The target was a transcriptional repressor from Cyanophyceae, with the sequence: MNAKLTRNQRQVYEALKAAKQELTAQELHQQLRGATQKIGLSTVYRTLKVLQIQGKVQARTRCNGEAVYQLTQTEHHHLTCLNCGYSVPVNSCPVKALEQELAESQQFQIYYHTLEFFGVCSSCANQLGLLAFRCKI

The starting design was a 75-residue minibinder, with the sequence: SNRQKREVRRVVRRHARDEDRQVKALVEFAREYLDDGPFNVEELLEFLEEYIEDNGFRLNRDVRRLLRDLRRIAQ

Predicted structure:
Amino acid sequence: MNAKLTRNQRQVYEALKAAKQELTAQELHQQLRGATQKIGLSTVYRTLKVLQIQGKVQARTRCNGEAVYQLTQTEHHHLTCLNCGYSVPVNSCPVKALEQELAESQQFQIYYHTLEFFGVCSSCANQLGLLAFRCKI
Amino acid sequence: SNRQKREVRRVVRRHARDEDRQVKALVEFAREYLDDGPFNVEELLEFLEEYIEDNGFRLNRDVRRLLRDLRRIAQ
Repeated sequence: MNAKLTRNQRQVYEALKAAKQELTAQELHQQLRGATQKIGLSTVYRTLKVLQIQGKVQARTRCNGEAVYQLTQTEHHHLTCLNCGYSVPVNSCPVKALEQELAESQQFQIYYHTLEFFGVCSSCANQLGLLAFRCKI
Repeated sequence: SNRQKREVRRVVRRHARDEDRQVKALVEFAREYLDDGPFNVEELLEFLEEYIEDNGFRLNRDVRRLLRDLRRIAQ
């Protein structure tokens, strides 16, 4: 993928790089408008789509349906607590060989994958009944 | 195409009179899209649907009518 970044693409890319965390399109728009007044929200959506197709940005959907974006990373795996929302990255990729096999068998250029596990962390497991019980009270 | 762009602009202008705040937000997004960058009606629809989801908008009758009018142009 040999893509020269346009001005808008570079602005979005650098904002995501500087954020060092996932951003929604609206958060990204606010950061870019705060620095300049030249980029609109629809242009942010447009630019994010182009960067995704180029393999430079990845998206995932939060539990609430909200899309978040970050720079494409080689290993992006999370364990997420369904009760408190705490998300812990997994430091090593258990599926690297599988990814290569899929790329070959399905003839895909794979830019990234996500591997998310959902459960309840030990703190919440110990307090789960208390939190749920108190919310109903 | 330029014809589809003009038709989308007419639809957006017509719906700009709607008092529904969700429709007002979608119209503003669409106007911005139309004024900046290459035009593709299927892309605009995709972005509007994503914007609706991102903001937790309800697909009330007014929103559905706007999307329906735009989808007719995309055929």

The site centred on a helical stretch of the target, where Leu41 and Tyr45 offered nonpolar surface, Ser42 and Thr43 offered hydroxyl groups, and Arg46 and Lys49 supplied positive charge. Gly40, Gln26 and the segment from Asn64 to Tyr69 lay around it. All structures and outcomes described here were computed predictions, and none was measured.

From its second helix, the binder laid Phe29 against target Leu41, Ser42 and Tyr45, and Tyr33 against target Arg46, while its Glu32 hydrogen-bonded to the target backbone. In the following binder loop, Asp36 and Pro38 held target Arg46 through their backbones. The third helix set Phe47 and Tyr51 against target Tyr45, paired Glu43 and Glu46 with target Arg46 and Lys49, and hydrogen-bonded Asp54 and Asn55 to target Tyr45 and Gln26. This design was the first running best.

Round 1 changed binder Phe29 to Tyr, Glu43 to Gln and Glu50 to Lys. Given these mutations, binding was expected to diminish. The variant could not be placed reliably on the target. A hydroxyl added to a packing ring, or a less negative helix facing a basic site, might have been responsible, but the effects could not be separated.

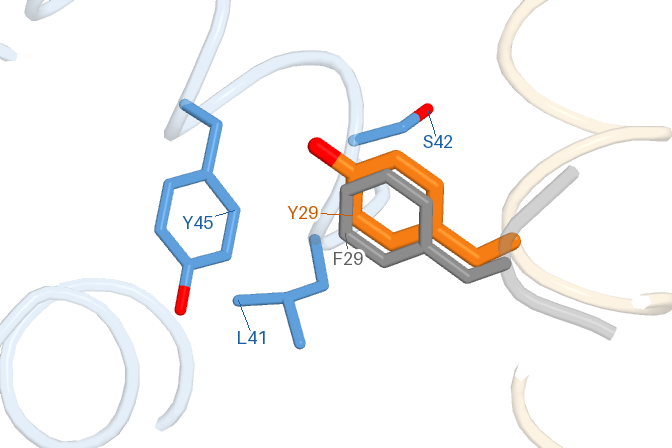
Binder Phe29 to Tyr beside target Leu41, Ser42 and Tyr45, with the old side chain in gray, the new one in orange and target residues in blue. Only one of the repeated predictions is pictured each time, with dashes for its possible hydrogen bonds; the discussion ignores those that don't recur across predictions.

Round 2 changed binder Phe29 to Ser, Pro38 to Glu and Glu53 to Ser. The variant's predicted affinity was lower than that of the running best. Its position on the target was uncertain. Serine lacked the ring that had covered target Leu41, Ser42 and Tyr45, and removing proline may have loosened the loop beside target Arg46.

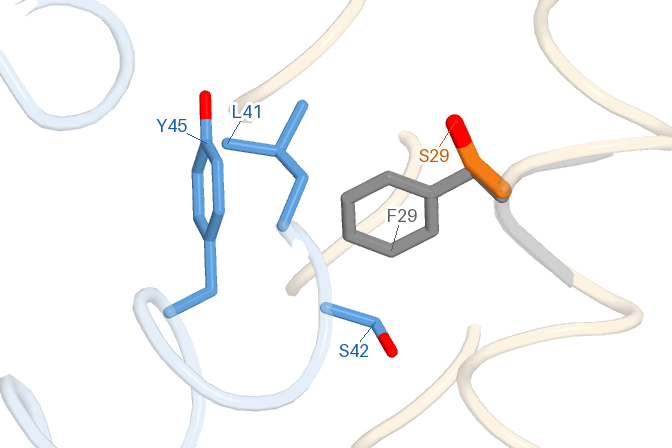
Binder Phe29 to Ser, laid onto the earlier design's pose, with target Leu41, Ser42 and Tyr45.

In round 3, following mutation of Pro38 to Asp, Phe47 to Gly and Tyr51 to Met, the binder was predicted to bind more weakly. No dependable arrangement of the complex emerged. The third helix had given up its aromatic rings beside target Tyr45, and glycine may also have made that helix less stable.

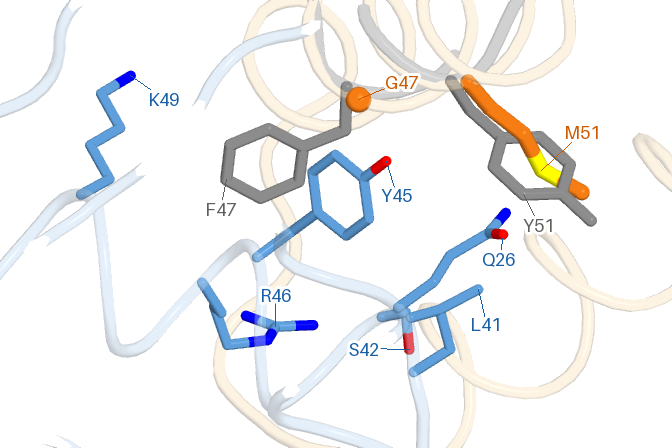
Binder Tyr51 to Met and Phe47 to Gly, laid onto the earlier design's pose, with target Gln26, Leu41, Ser42, Tyr45, Arg46 and Lys49.

Round 4 changed binder Tyr33 to Phe, Glu46 to Tyr and Glu50 to Gln. In silico, these mutations raised affinity greatly. Binder Phe33 kept the backbone hydrogen bonds to target Ser42 and Arg46 and now packed against both, while binder Glu32 lost its packing on that serine. Binder Gln50 settled onto target Tyr45, which the glutamate had only grazed, whereas binder Tyr46 gave up the salt bridge to target Lys49. A neutral amide plausibly lay against a ring more readily than a carboxylate, although no mutation could be credited alone. All three were carried forward in the new running best.

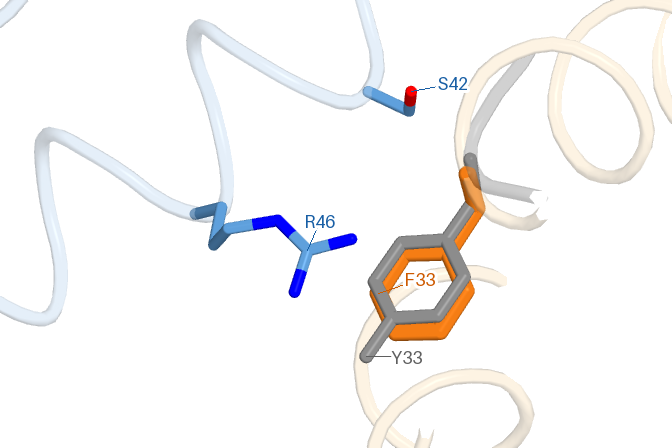
Binder Tyr33 to Phe, with target Ser42 and Arg46.

Round 5 changed only binder Gly37 to Asp. Set against the running best, this variant was a weaker binder in the prediction. Either residue merely brushed target Arg46, but binder Phe33 and Asp36 lost their backbone hydrogen bonds to it. Glycine probably allowed a loop shape that aimed those carbonyls at the arginine, and a nearby negative charge did not compensate.

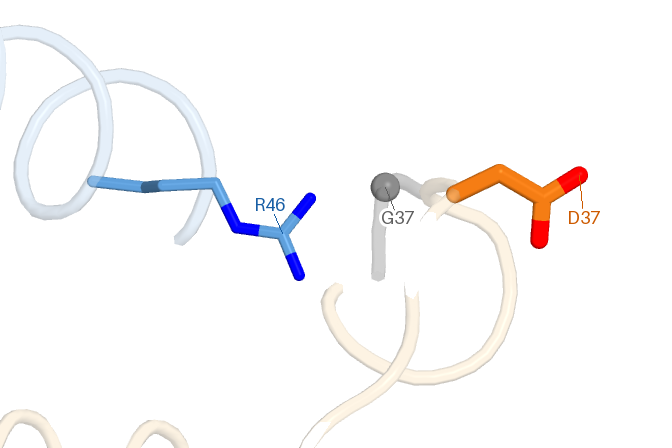
Binder Gly37 to Asp, with target Arg46.

In round 6, relative to the running best, binder Glu53 to Phe made the modelled interaction weaker. The ring, like the glutamate, scarcely reached target Gly65, and neighbouring binder Asp54 lost its hydrogen bond to the backbone of target Ala67. The added bulk apparently found no surface to cover and disturbed a useful contact next door.

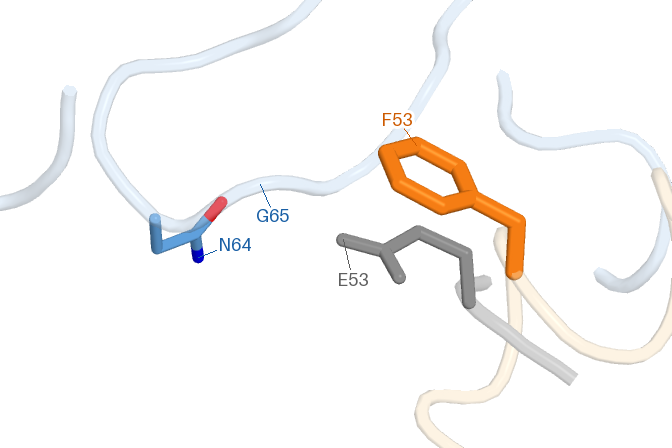
Binder Glu53 to Phe, with target Asn64 and Gly65.

Round 7 changed binder Phe33 to Glu, Gly37 to Glu and Asp54 to Lys. Given this combination, much diminished binding was expected. The geometry of the complex was unresolved. Possible causes included loss of the ring against target Arg46, of the flexible loop glycine, and of the carboxylate that had linked target Tyr45 and Ala67.

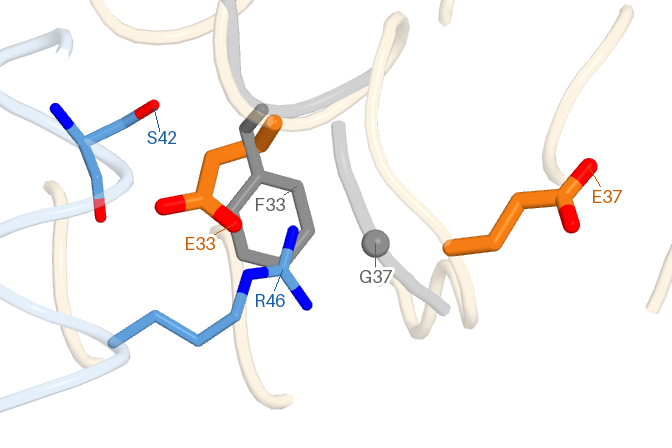
Binder Phe33 to Glu and Gly37 to Glu, laid onto the earlier design's pose, with target Ser42 and Arg46.

Round 8 made the binder mutation Phe29 to Ser by itself. Computed affinity was far lower than that of the running best. The phenyl ring had rested on target Leu41, Ser42 and Tyr45, and with a small polar side chain in its place the binder had no convincing position. This single change suggested that the ring anchored the interface.

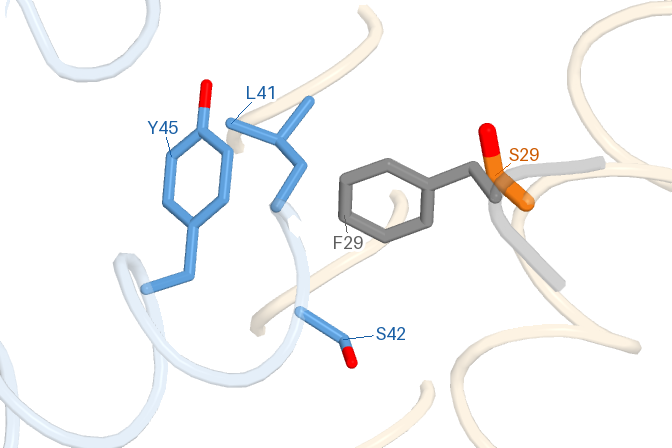
Binder Phe29 to Ser, with target Leu41, Ser42 and Tyr45.

In round 9, following mutation of Tyr46 to Ile, Asp54 to Leu and Asn55 to Gln, the binder was predicted to bind far more weakly. The new contacts could not be trusted. Leucine could not reproduce the aspartate's hydrogen bonds to target Tyr45 and Ala67, and the longer amide may have fitted target Gln26 poorly. Binder Tyr46 had had little contact to lose.

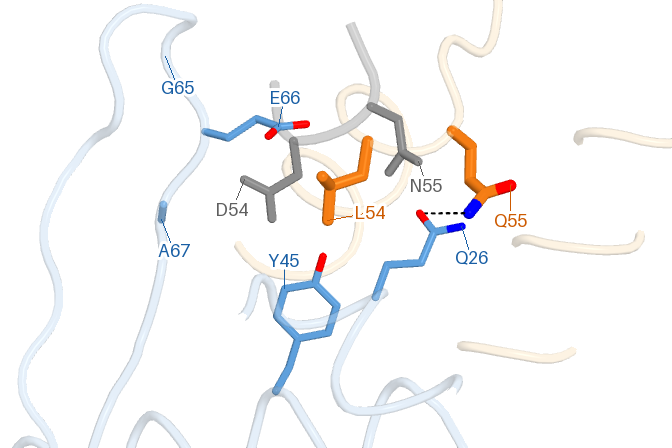
Binder Asp54 to Leu and Asn55 to Gln, with target Gln26, Tyr45, Gly65, Glu66 and Ala67.

Round 10 changed binder Gly37 to Asp, Phe47 to Pro and Glu53 to Arg. In silico, the combination lowered affinity. Proline, a poor helix former, still met target Tyr45 but no longer covered Arg46 or Lys49. Binder Asp36 gained a salt bridge to target Arg46 and lost its bond to target Thr43. As in round 5, the backbone bonds from binder Phe33 and Asp36 to the arginine disappeared, which again pointed to a reshaped loop.

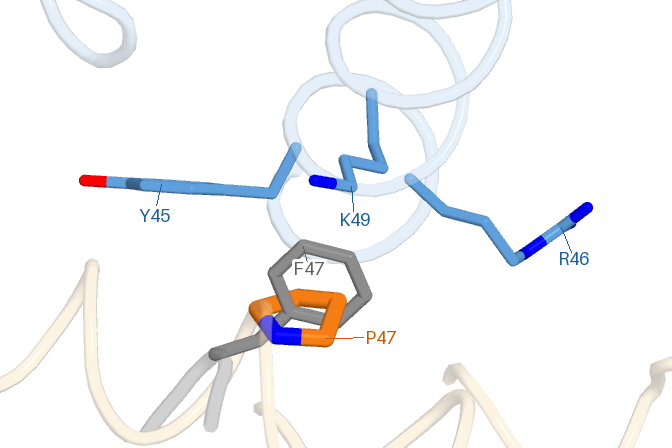
Binder Phe47 to Pro, with target Tyr45, Arg46 and Lys49.

Round 11 changed binder Glu32 to Ser, Pro38 to His and Gln50 to Tyr. Set against the running best, the variant was modelled as a far weaker binder. Binder Ser32 still bonded to target Ser42, but lacked the glutamate's contacts with target Gly40 and Leu41. Binder residues 33 and 38 lost their backbone hydrogen bonds to the target, while Tyr50 stayed on target Tyr45. New contacts, including a salt bridge from binder Asp36 to target Arg46, seemingly did not repay these losses.

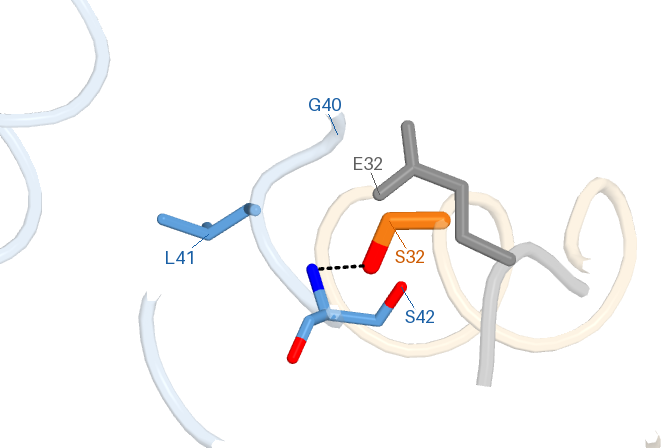
Binder Glu32 to Ser, with target Gly40, Leu41 and Ser42.

Round 12 changed binder Phe29 to Trp, Glu32 to Asp and Tyr46 to Met. Relative to the running best, these mutations made the predicted interaction weaker. Tryptophan covered the same target residues as phenylalanine, aspartate kept the bonds to the target backbone, and methionine lay against target Lys49. The salt bridge from binder Glu43 to target Arg46 was lost, but the contacts gave no clear explanation.

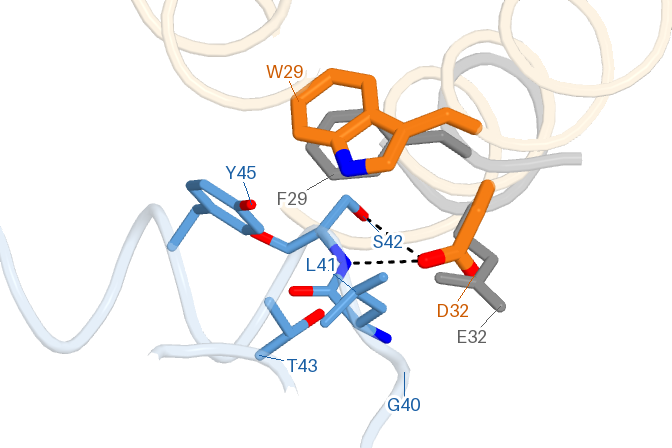
Binder Glu32 to Asp and Phe29 to Trp, with target Gly40, Leu41, Ser42, Thr43 and Tyr45.

Round 13 changed binder Tyr51 to Trp, Glu53 to Gln and Asn55 to Tyr. Given these mutations, the expectation was diminished binding. Binder Trp51 still lay on target Leu41 and Tyr45, and binder Tyr55 added packing to the hydrogen bond with target Gln26. The contacts did not account for the decline.

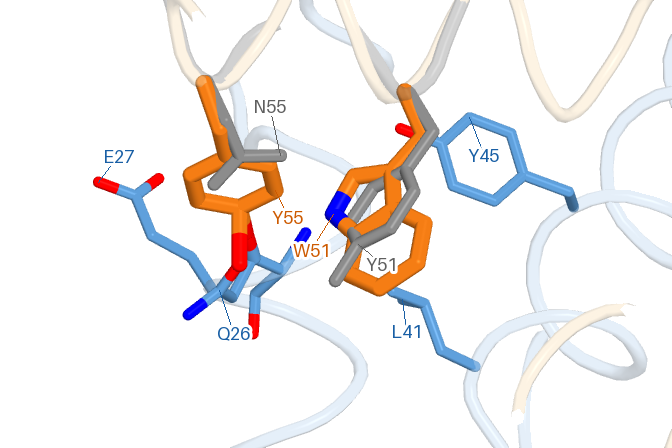
Binder Tyr51 to Trp and Asn55 to Tyr, with target Gln26, Glu27, Leu41 and Tyr45.

Round 14 changed binder Glu32 to Gln, Phe47 to Arg and Glu53 to Gln. The variant's predicted affinity fell far below that of the running best. No binding mode could be assigned with confidence. Arginine put positive charge where a ring had met target Tyr45, Arg46 and Lys49, and glutamine was probably a poorer partner than glutamate for the backbone of target Leu41 and Ser42.

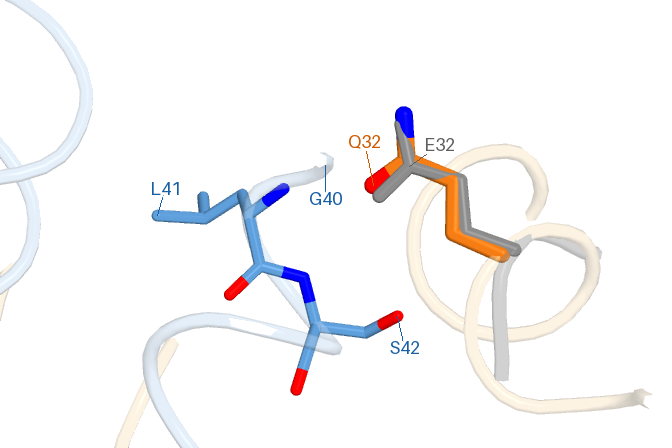
Binder Glu32 to Gln, laid onto the earlier design's pose, with target Gly40, Leu41 and Ser42.

In round 15, following mutation of Tyr46 to Glu, the binder was predicted to bind more strongly. The tyrosine had hardly met target Lys49, whereas glutamate restored the salt bridge, a likely source of the gain. Binder Gln50 also gained a hydrogen bond to the backbone of target Gly65 and packing on Ala67. This reversal implied that round 4 had owed its advance to Phe33, Gln50 or both. The variant became the running best.

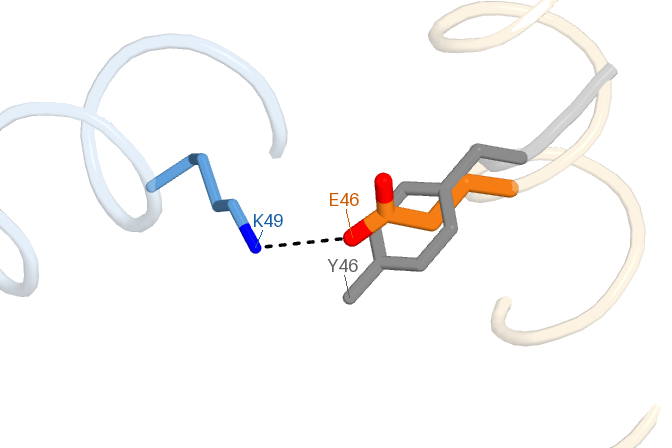
Binder Tyr46 to Glu, with target Lys49.

Round 16 changed binder Phe29 to Leu, Phe33 to Leu and Asp54 to Ala. In silico, affinity dropped sharply. The binder's placement became doubtful. The leucines were nonpolar but may not have matched the broad, flat rings along the target helix, and alanine could not make the side-chain hydrogen bonds to target Tyr45 and Ala67.

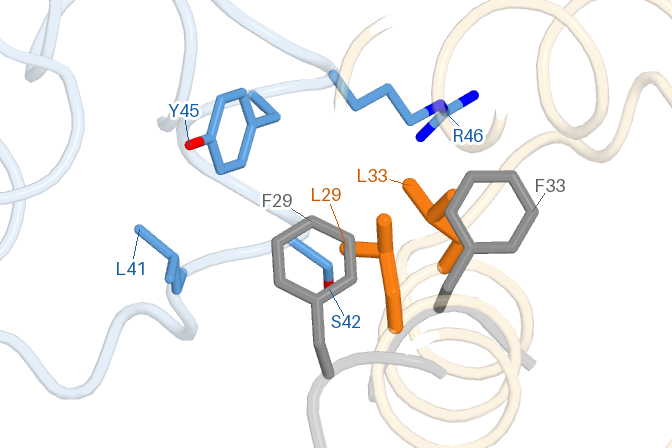
Binder Phe33 to Leu and Phe29 to Leu, with target Leu41, Ser42, Tyr45 and Arg46.

Round 17 changed only binder Tyr51 to Arg. Set against the running best, the variant was computed to be a much weaker binder. The tyrosine had covered target Leu41 and Tyr45, and the arginine variant yielded no credible complex. A flexible, charged side chain presumably suited this nonpolar patch poorly, especially on an already basic site.

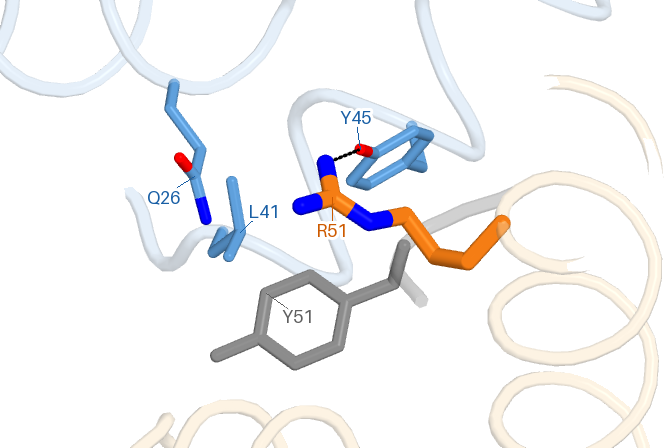
Binder Tyr51 to Arg, with target Gln26, Leu41 and Tyr45.

Round 18 changed binder Phe47 to Leu, Glu53 to Arg and Asn55 to Lys. Relative to the running best, the predicted interaction was about equally strong. Leucine kept the packing on target Tyr45 and Arg46 but not Lys49, and lysine gave up the hydrogen bond to target Gln26. New packing by binder Asp54 on target Tyr45 and Glu66 may have offset the losses. The mutations were not carried forward.

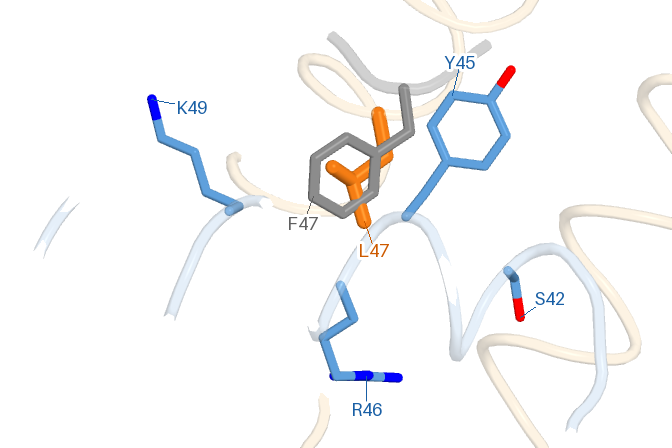
Binder Phe47 to Leu, with target Ser42, Tyr45, Arg46 and Lys49.

Round 19 changed binder Glu43 to Gln, Glu53 to Arg and Asn55 to Met. Given these mutations, improved binding was expected. Binder Gln43 surrendered the salt bridge to target Arg46, binder Arg53 lay against target Gly65 as the glutamate had, and binder Met55 exchanged a hydrogen bond to target Gln26 for packing. The gain could not be assigned to one mutation, but neither lost polar contact appeared essential. All three mutations were kept.

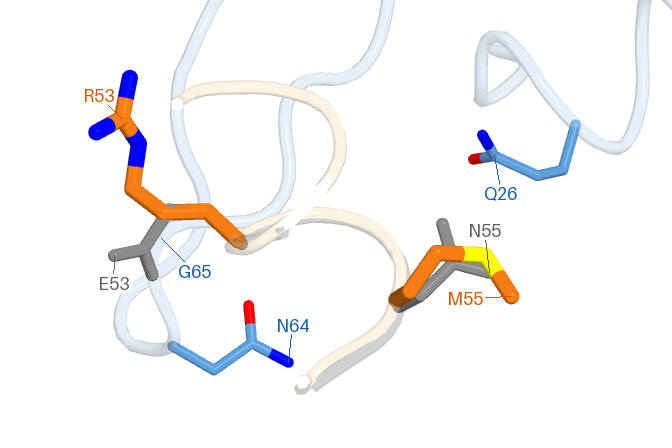
Binder Glu53 to Arg and Asn55 to Met, with target Gln26, Asn64 and Gly65.

The round 19 variant was the best overall, with the sequence: SNRQKREVRRVVRRHARDEDRQVKALVEFAREFLDDGPFNVEQLLEFLEQYIRDMGFRLNRDVRRLLRDLRRIAQ

It differed from the start by Tyr33 to Phe, Glu43 to Gln, Glu50 to Gln, Glu53 to Arg and Asn55 to Met. It was predicted to bind far better than the starting design, through a confidently modelled interface.

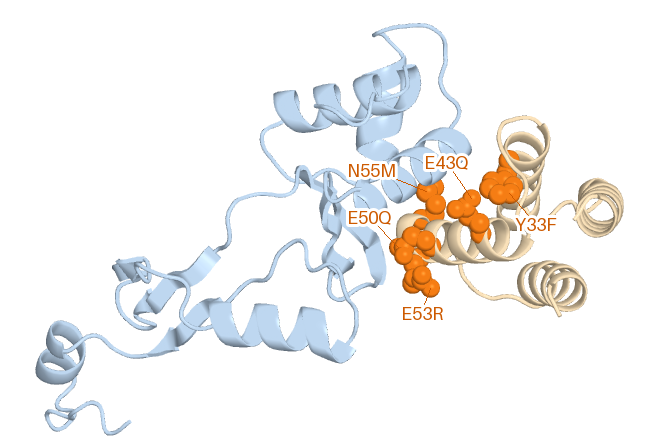
The whole final complex, with the target in pale blue, the binder in pale orange and the side chains that differ from the start as orange spheres.

The predictions favored, first, an aromatic cover over target Leu41 and Tyr45. Binder Phe29 and Tyr51 had the clearest support, since serine at the former or arginine at the latter was enough to cause a large predicted loss. Binder Phe33 and Phe47 extended the cover to target Arg46. Leucine at binder position 47 was tolerated in one combination, whereas variants with glycine, proline or arginine there fared worse, as did those with tryptophan at 29 or 51.

Around this core, the predictions favored precisely placed polar groups: binder Glu32 at the backbone of target Leu41 and Ser42, binder Glu46 opposite target Lys49, and binder Asp54 between target Tyr45 and Ala67, with a neutral Gln50 alongside. They also favored keeping Gly37 in the binder loop, whose Asp36 and Pro38 presented backbone carbonyls to target Arg46. Among these positions, only 37 and 46 were tested singly. At the binder's rim, Gln43, Arg53 and Met55 were favored as a set, and phenylalanine at 53 was not. The changes to avoid were small or charged residues in the aromatic core, replacement of the loop glycine, and acids added merely because the target site was basic.